Target, an aegerolysin-type hemolysin from Sordariomycetidae: MTTATIAHGSVGEAASRSVTILVANFTDDQLELDKESTHLWRGAWGQDTTTPTVIKPGGSVLWRCRSYSVGQGIEGSVTYHFAGEIPHDKARFTWKSRVFGPNKYDAVTSRKECKIAVEGGGGLHALVAFIVATRESG

Starting nanobody: QVQLVESGGGLVQAGGSLRLSCAASGFTFPIFYMAWYRQAPGKEREWVAAILVNFDKPKYADSVKGRFTISRDNAKNTVYLQMNSLKPEDTAVYYCYVLTIRDYWGQGTQVTVSA

This is the structural model for those sequences.
């Protein structure tokens, strides 16, 4: 375990833990935020960040969550739907930075031709990537 | 200090080729997503191509598929854009883009394609 000394680079109150969530949309369809699906059960949103309403094909977005209380983790979820034909397929992303134990992430999609890979996400100040992509045949 | 340095732009005749490079340095967090964007005068900046560090299948905008190839050299933290069969409508400032703990943009490199 490395206890990082914040000698500089901190602005305002220092967070005890944080999660930066990156979503890359490597599909051909726009991802659109499901209304009222954004939840943050533990922690607080980072300054001027929340789940974006649109993730364009080929593009990427990010948002950040933080905790300023030593005994409080971070836990949230969001669902996006694929633009196009009704009923819309969906992708759900869940992130957890726990006080004890490893961070946990979950990503599921109803679109059978797609998968969601999860990369990174370790540590007290985590950076996790969810990659939504078309499944490869082979 | 984080830096993105583009190079390789210039003036080229239609049908020609150019290879853009973007050298990334000073990052303390992993880089997951690298991309090229472009902006023509009077237009919005548009996405051109993207590549993921741990995923070897790049993605392209429809307007450049089959003509442009994005690639990376992880040892040098450098991303390339090979642009073939260039058209006058490809004329733009091309920007390197890196997404990690936050987004970073390069200064841009001018590509001009003459008829």
């Amino acid at each position: 375990m490395t206890t990082a000394t914040i000698a500089h680079g901190s602005v305002g109150e220092a967070a005890s833990r944080s999660v930066t969530i990156l979503v890359a949309n490597f599909t051909d369809d726009q991802l659109e935020l499901d209304k009222e699906s954004t939840h943050l059960w533990r922690g607080a949103w980072g300054q001027d960040t929340t789940t974006p309403t649109v993730i364009k094909p080929g593009g990427s977005v990010l948002w950040r969550c933080r905790s300023y209380s030593v005994g409080q983790g971070i836990e949230g979820s969001v669902t996006y739907h694929f633009a196009g034909e009704i009923p819309h397929d969906k992708a759900r992303f869940t992130w957890k930075s726990r006080v004890f134990g490893p961070n946990k992430y979950d990503a599921v999609t109803s679109r059978k031709e797609c998968k969601i890979a999860v990369e990174g996400g370790g540590g007290l100040h985590a950076l996790v990537a969810f990659i939504v992509a078309t499944r490869e045949s082979g | 200090q984080v830096q993105l340095v583009e190079s390789g732009g210039g003036l080229v005749q239609a049908g020609g080729s150019l290879r853009l490079s973007c050298a990334a340095s000073g990052f303390t967090f992993p880089i997951f997503y690298m991309a090229w964007y472009r902006q023509a005068p009077g237009k919005e900046r548009e996405w051109v191509a993207a590549i993921l560090v741990n995923f070897d299948k790049p993605k392209y905008a429809d307007s450049v598929k089959g003509r442009f190839t994005i690639s990376r050299d992880n040892a040098k933290n450098t991303v390339y854009l090979q642009m073939n069969s260039l058209k006058p409508e490809d004329t733009a400032v091309y920007y390197c883009y890196v997404l990690t703990i936050r987004d970073y943009w390069g200064q841009g490199t001018q590509v001009t394609v003459s008829a």

The site lay mostly on the target's strands, where Leu22, Phe26, Leu62, Leu127, Ala129 and Ile131 offered a hydrophobic surface, with the charged Asp28, Arg64, Glu119 and Glu136 nearby. Binder Tyr33, Ala50, Leu52 and Lys59 gathered around target Phe26, binder Tyr33 and Trp47 hydrogen-bonded to the backbone of target Gly58, and CDR3 reached target Arg64.

Residues are numbered sequentially along each chain, without an antibody scheme. Every structure here, and every gain, loss or neutral result, was computed rather than measured. Each trial made substitutions in the template, meaning the best nanobody up to that point.

## Trial 1: position 101

Ile101 to Asp changed a CDR3 residue whose backbone hydrogen-bonded to target Arg64. The variant scored far above the starting design and became the template. The backbone bond persisted, while binder Tyr33 gained packing against target Gly58 and binder Phe32 lost contact with target Glu119. A carboxylate probably suited the positive surroundings of the arginine better than a hydrocarbon did, although no salt bridge was seen.

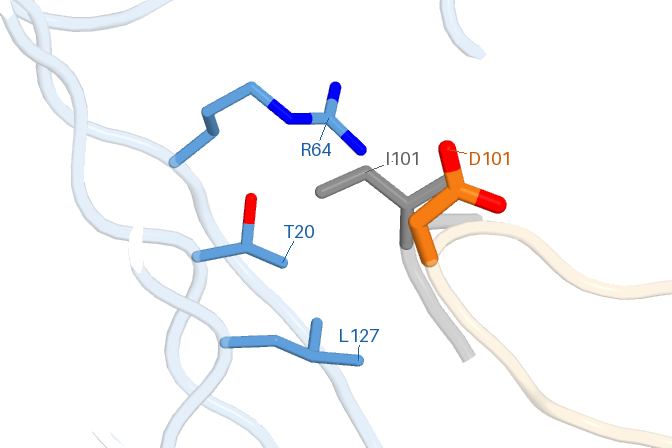
Ile101 to Asp near target Thr20, Arg64 and Leu127, with the old side chain gray, the new one orange and target residues blue. Throughout, dashed lines are the polar contacts of just the one model drawn; the text counts only contacts that most of the models share.

## Trial 2: position 102

Arg102 to Asn replaced a CDR3 residue that only grazed target Leu62. The variant scored about level with the template and was not kept. Asn102 made faint contact with target Leu62 and Arg64, suggesting that neither side chain contributed much in this setting.

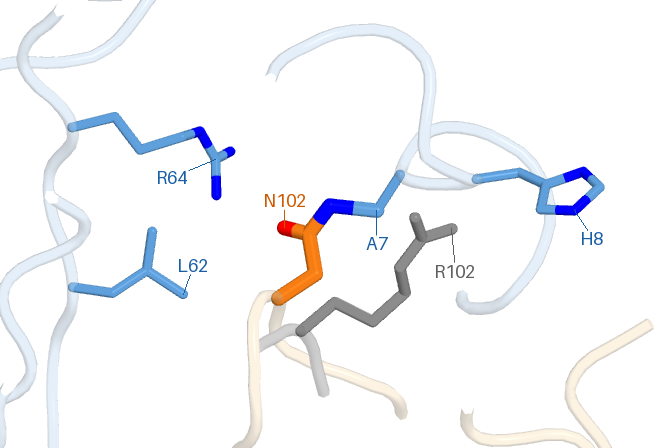
Arg102 to Asn, with target Leu62 and Arg64.

## Trial 3: positions 33 and 57

Tyr33 to Phe was paired with Lys57 to Asn. In CDR1, Tyr33 had rested against target Phe26 and Gly58 through Ser60, hydrogen-bonding to the Gly58 backbone. In CDR2, Lys57 had formed a salt bridge with target Glu136. The pair was predicted to destabilize the complex severely, and no reliable binding geometry emerged. Losing the hydroxyl, the positive charge or both could have been responsible.

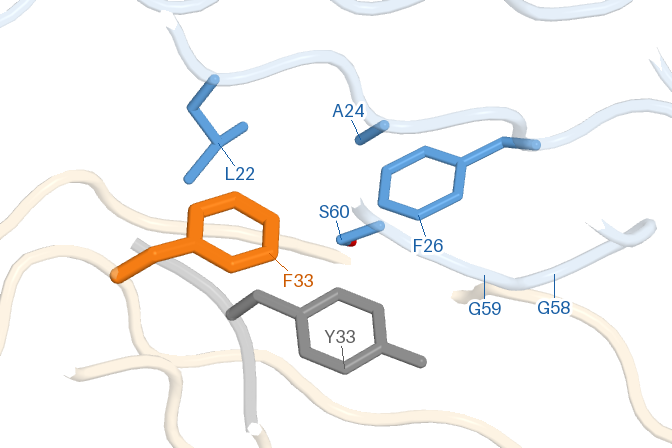
Tyr33 to Phe, with target Phe26, Gly58, Gly59 and Ser60.

## Trial 4: positions 30, 50 and 101

Pro30 to Ala, Ala50 to Asn and Asp101 to Ser altered all three CDRs. Pro30 had brushed target Leu127, Ala50 had lain against target Phe26, and Asp101 had made the backbone bond to target Arg64. By the model, this variant was far less likely to bind, and its placement was uncertain. A larger, polar residue beside the aromatic ring and the loss of charge near the arginine were both plausible costs.

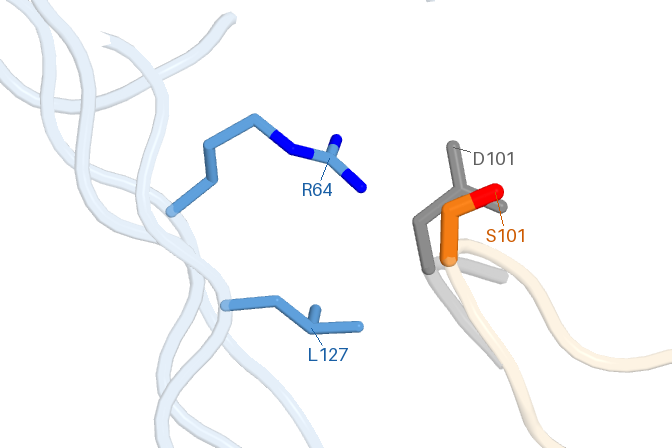
Asp101 to Ser, overlaid on the template's pose, with target Arg64 and Leu127.

## Trial 5: positions 52, 54 and 59

CDR2 received Leu52 to Ile, Asn54 to Arg and Lys59 to Tyr. Leu52 had contacted target Phe26 and Ile131, and Asn54 had just reached target Glu119. Lys59 had lain along target Phe26, Thr27 and Gly58, with a salt bridge to target Asp28. The result was far inferior by the score.

The nanobody shifted: Ile52 met target Ala129 and Ile131, Arg54 met target Leu127, and Tyr59 met target Phe26 and Ile131. Binder Phe32 left target Leu22 and Ala129. The lost salt bridge may have helped set the original orientation, though no substitution was isolated.

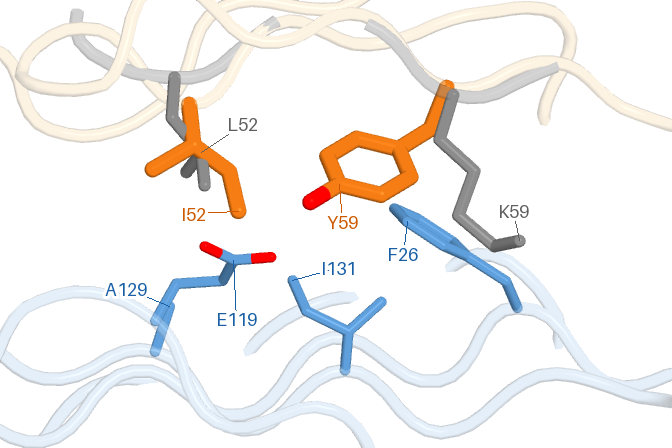
Lys59 to Tyr and Leu52 to Ile near target Phe26, Ala129 and Ile131, with the old binder overlaid on the new pose.

## Trial 6: positions 33, 97 and 100

Tyr33 to Phe returned, with Tyr97 to Trp and Thr100 to Tyr in CDR3. Tyr33 had bonded to the target's Gly58 backbone, while Tyr97 had only skimmed target Ser60, and Thr100 target Leu22 and Leu127. The variant scored far below the template and could not be placed with confidence. Bulkier CDR3 side chains may have crowded the interface, but their effect could not be separated from that of Phe33.

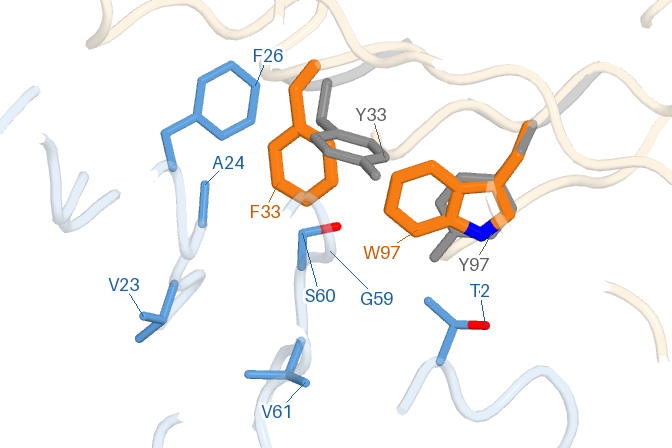
Tyr33 to Phe and Tyr97 to Trp, overlaid on the template's pose, with target Ala24, Phe26 and Ser60.

## Trial 7: position 29

Phe29 to Ser changed a CDR1 residue with no consistent target contact. It was predicted to destabilize the complex greatly. Ser29 had no lasting contact either, yet the nanobody moved. Binder Phe55 reached target Glu119, binder Phe32 left target Ala129, and binder Trp47 lost its bond to target Gly58. The ring of Phe29 probably supported the shape of CDR1 from within.

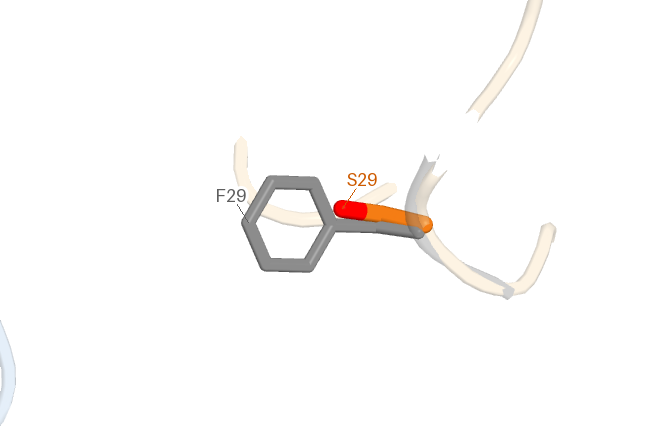
Phe29 to Ser, with the old binder overlaid on the new pose and no target residue near enough to draw.

## Trial 8: position 59

Lys59 to Arg kept the charge of the residue that paired with target Asp28 and touched target Phe26, Thr27 and Gly58. The variant was far inferior by the score. Arg59 retained only the contact with target Phe26, the binder shifted, and binder Tyr37 replaced Trp47 in bonding to target Gly58. Charge alone seemed insufficient, perhaps because the broad guanidinium group could not fit where lysine had.

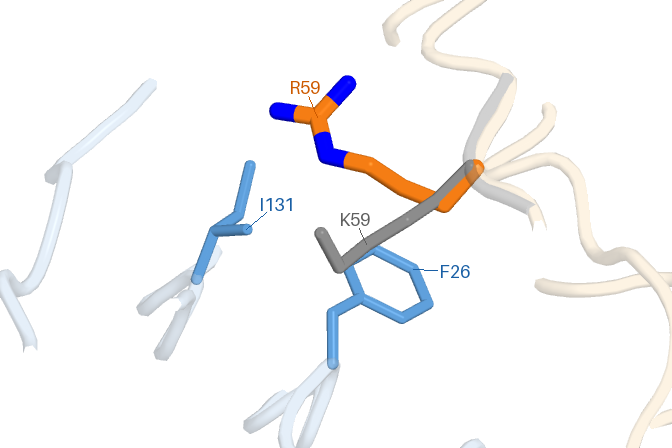
Lys59 to Arg near target Phe26 and Ile131, with the old binder overlaid on the new pose.

## Trial 9: positions 54, 57 and 103

Asn54 to Arg, Lys57 to Arg and Asp103 to Gln came together. Asn54 had lightly touched target Glu119, Lys57 had paired with target Glu136, and Asp103 in CDR3 had grazed target Leu62. The variant scored above the template and replaced it.

Arg54 lay against target Glu119. Arg57 kept the salt bridge, packed against target Phe26 and Glu136, and bonded to the backbone of target Thr134. Gln103 bonded to the backbone of target Ser60 and contacted target Leu62. Binder Tyr97 also gained a bond to target Ser60, and binder Phe32 regained target Glu119. The longer side chains probably reached polar partners more easily, though their individual shares were unknown.

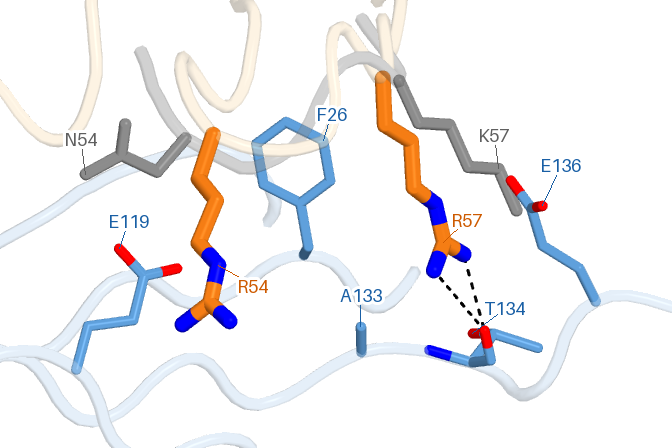
Lys57 to Arg and Asn54 to Arg, with target Phe26, Glu119, Thr134 and Glu136.

## Trial 10: positions 33, 54 and 55

The new template received Tyr33 to Leu, Arg54 to Lys and Phe55 to Thr. Tyr33 had covered target Ala24, Phe26, Gly59 and Ser60 while bonding to target Gly58. Arg54 and Phe55 had both met target Glu119, and Phe55 also target Ala117. By the model, binding was far less likely, and no dependable arrangement was found. Removing both aromatic rings may have cost too much packing surface.

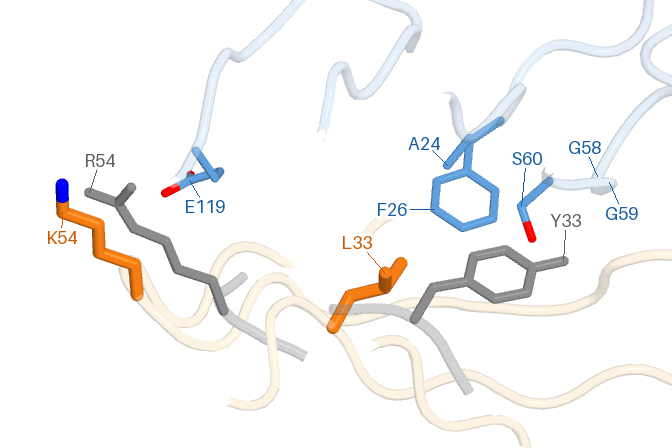
Tyr33 to Leu and Arg54 to Lys, with target Phe26, Gly58 and Glu119.

## Trial 11: positions 32 and 55

Phe32 to His accompanied Phe55 to Leu. Phe32 in CDR1 had nestled among target Leu22, Glu119, Leu127 and Ala129, and Phe55 against target Ala117 and Glu119. The variant scored far below the template, with its position unresolved. The more polar histidine probably suited that largely hydrophobic patch poorly, although the change at 55 could also have mattered.

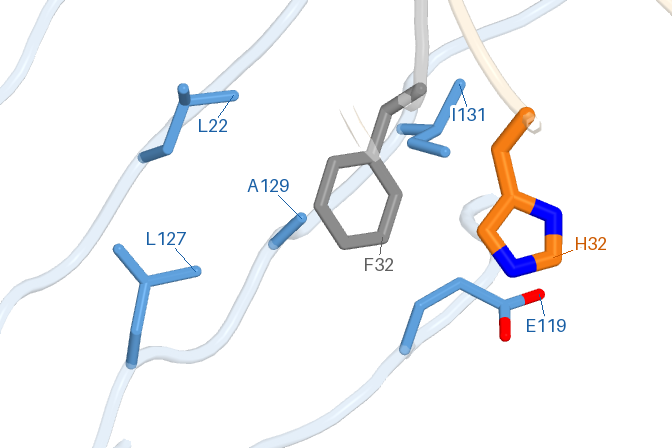
Phe32 to His, with target Leu22, Glu119, Leu127 and Ala129.

## Trial 12: position 50

Ala50 to Ile enlarged a CDR2 side chain lying against target Phe26. The substitution was predicted to destabilize the complex strongly, and it yielded no trustworthy structure of the pair. Since isoleucine is also hydrophobic, size was the likely problem, in keeping with the Asn50 variant of trial 4.

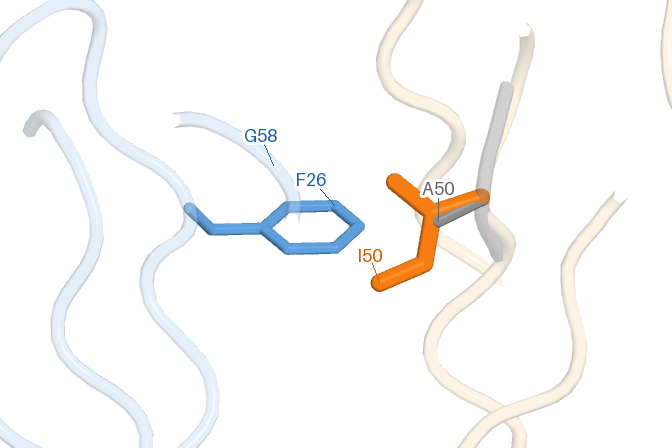
Ala50 to Ile, overlaid on the template's pose, with target Phe26 and Gly58.

## Trial 13: positions 29, 33 and 55

This trial combined Phe29 to Ser, Tyr33 to Leu and Phe55 to Ser. In the template, Phe29 now touched target Leu127, Tyr33 lay by target Phe26 and Gly58, and Phe55 met target Ala117 and Glu119. The combination was far inferior by the score and had no clear binding mode. Ser29 had been costly alone on the earlier template and may have been enough here.

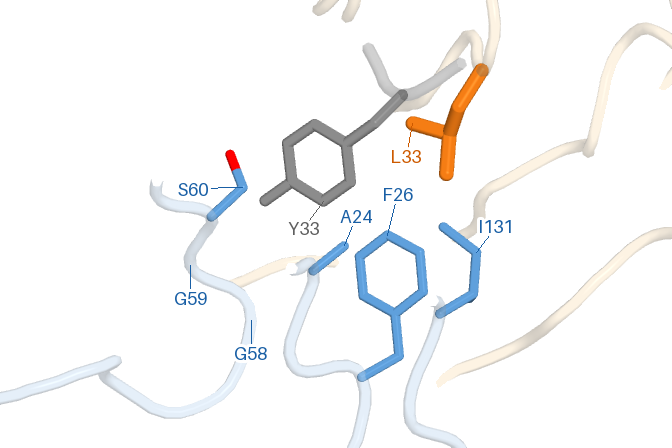
Tyr33 to Leu, with target Ala24, Phe26, Gly58 and Ser60.

## Trial 14: positions 52, 100 and 102

Leu52 to Ile was joined by Thr100 to Arg and Arg102 to Glu. Leu52 had contacted target Phe26 and Ile131, Thr100 had brushed target Leu22 and Leu127, and Arg102 had sat near the similarly charged target Arg64. The variant scored far below the template.

Ile52 kept the same partners and Arg100 grazed target Leu127. Salt bridges formed from Glu102 to target Arg64 and from binder Arg54 to target Glu119, while binder Phe32 lost target Leu22 and binder Tyr33 lost target Gly59. Poorer packing may have outweighed the new charge pairs, but the contacts did not explain so large a drop.

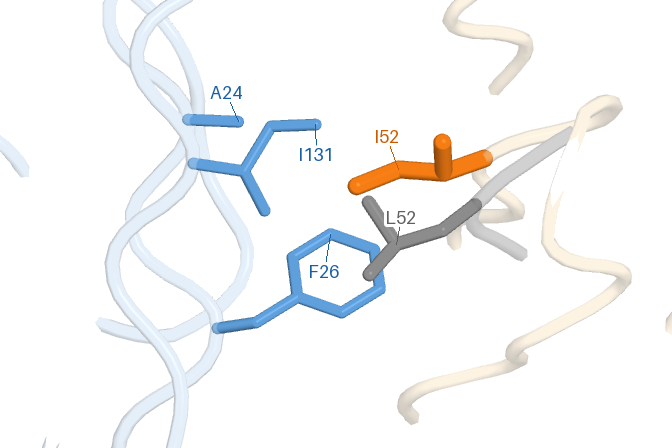
Leu52 to Ile, with target Ala24, Phe26 and Ile131.

## Trial 15: positions 33 and 102

Tyr33 to Val was paired with Arg102 to Asn. Tyr33 had spanned target Ala24, Phe26, Gly59 and Ser60 and bonded to target Gly58, while Arg102 had lain close to target Arg64. The pair was predicted to stabilize the complex, and both substitutions entered the template.

Val33 touched only target Phe26, and Asn102 skimmed target Leu62 and Arg64. Binder Leu99 gained contact with target Ser60, and binder Asp101 with target Leu127, while binder Arg57, Lys59 and Tyr97 lost their links to target Phe26, Gly58 and Ser60, respectively. Relief of charge repulsion may have helped, but Asn102 had been neutral on an earlier template, so the credit remained uncertain. The tyrosine's hydrogen bond was evidently dispensable here.

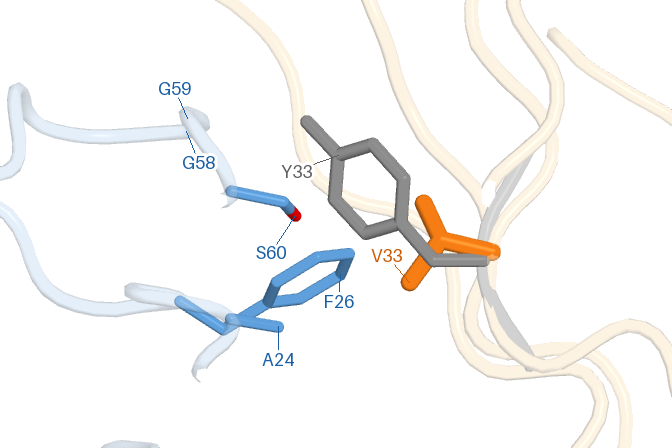
Tyr33 to Val, with target Ala24, Phe26, Gly58 and Ser60.

## Trial 16: position 101

Asp101 to Val replaced the residue that touched target Leu127 and bonded through its backbone to target Arg64. By the model, the variant was far less likely to bind, and it found no convincing position on the target. Together with the isoleucine and serine variants, this suggested that a negative charge mattered here.

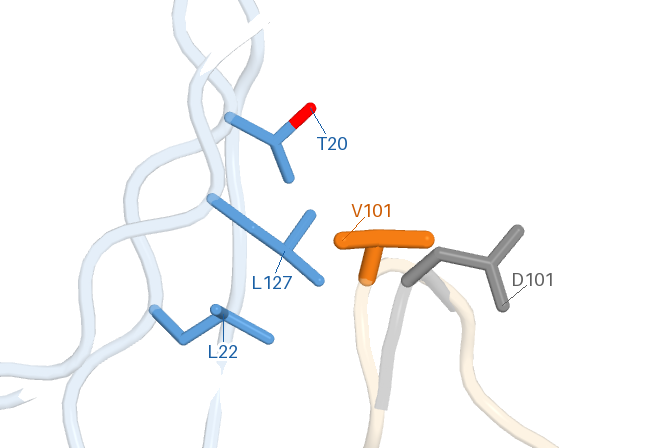
Asp101 to Val, overlaid on the template's pose, with target Thr20, Leu22 and Leu127.

## The resulting design

The best design came from trial 15 and scored far above the start, with a confidently predicted interface. It carried Tyr33 to Val, Asn54 to Arg, Lys57 to Arg, Ile101 to Asp, Arg102 to Asn and Asp103 to Gln.

Final nanobody: QVQLVESGGGLVQAGGSLRLSCAASGFTFPIFVMAWYRQAPGKEREWVAAILVRFDRPKYADSVKGRFTISRDNAKNTVYLQMNSLKPEDTAVYYCYVLTDNQYWGQGTQVTVSA

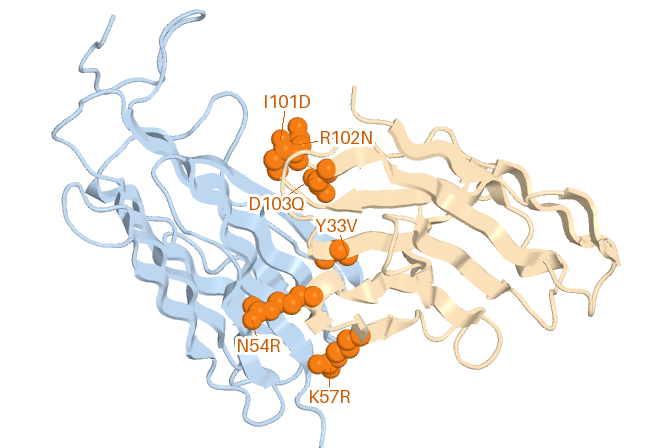
The whole final complex, with the target pale blue, the binder pale orange and side chains that differ from the start as orange spheres.

The predictions favored a closely fitted hydrophobic center. Binder Val33, a small Ala50 and Leu52 surrounded target Phe26, the aromatic binder Phe32 covered target Leu22, Leu127 and Ala129, and binder Leu99 met target Leu22 and Ser60. The rings of binder Phe29, Trp47 and Phe55 added packing, with Phe29 probably also bracing CDR1.

Around that center, they favored complementary charges: Asp101 near target Arg64, Lys59 with target Asp28 and, as part of a combined change, Arg54 by target Glu119 and Arg57 with target Glu136. Neutral amides were accommodated at binder positions 102 and 103.

Single substitutions argued against serine at binder position 29, added bulk at 50, arginine at 59 and a hydrophobic residue at 101. Replacing Phe32, Leu52 or Phe55, enlarging Thr100, or placing Phe or Leu at 33 was disfavored too, though tested only in combinations. Extra salt bridges did not guarantee better predicted binding when central packing was lost.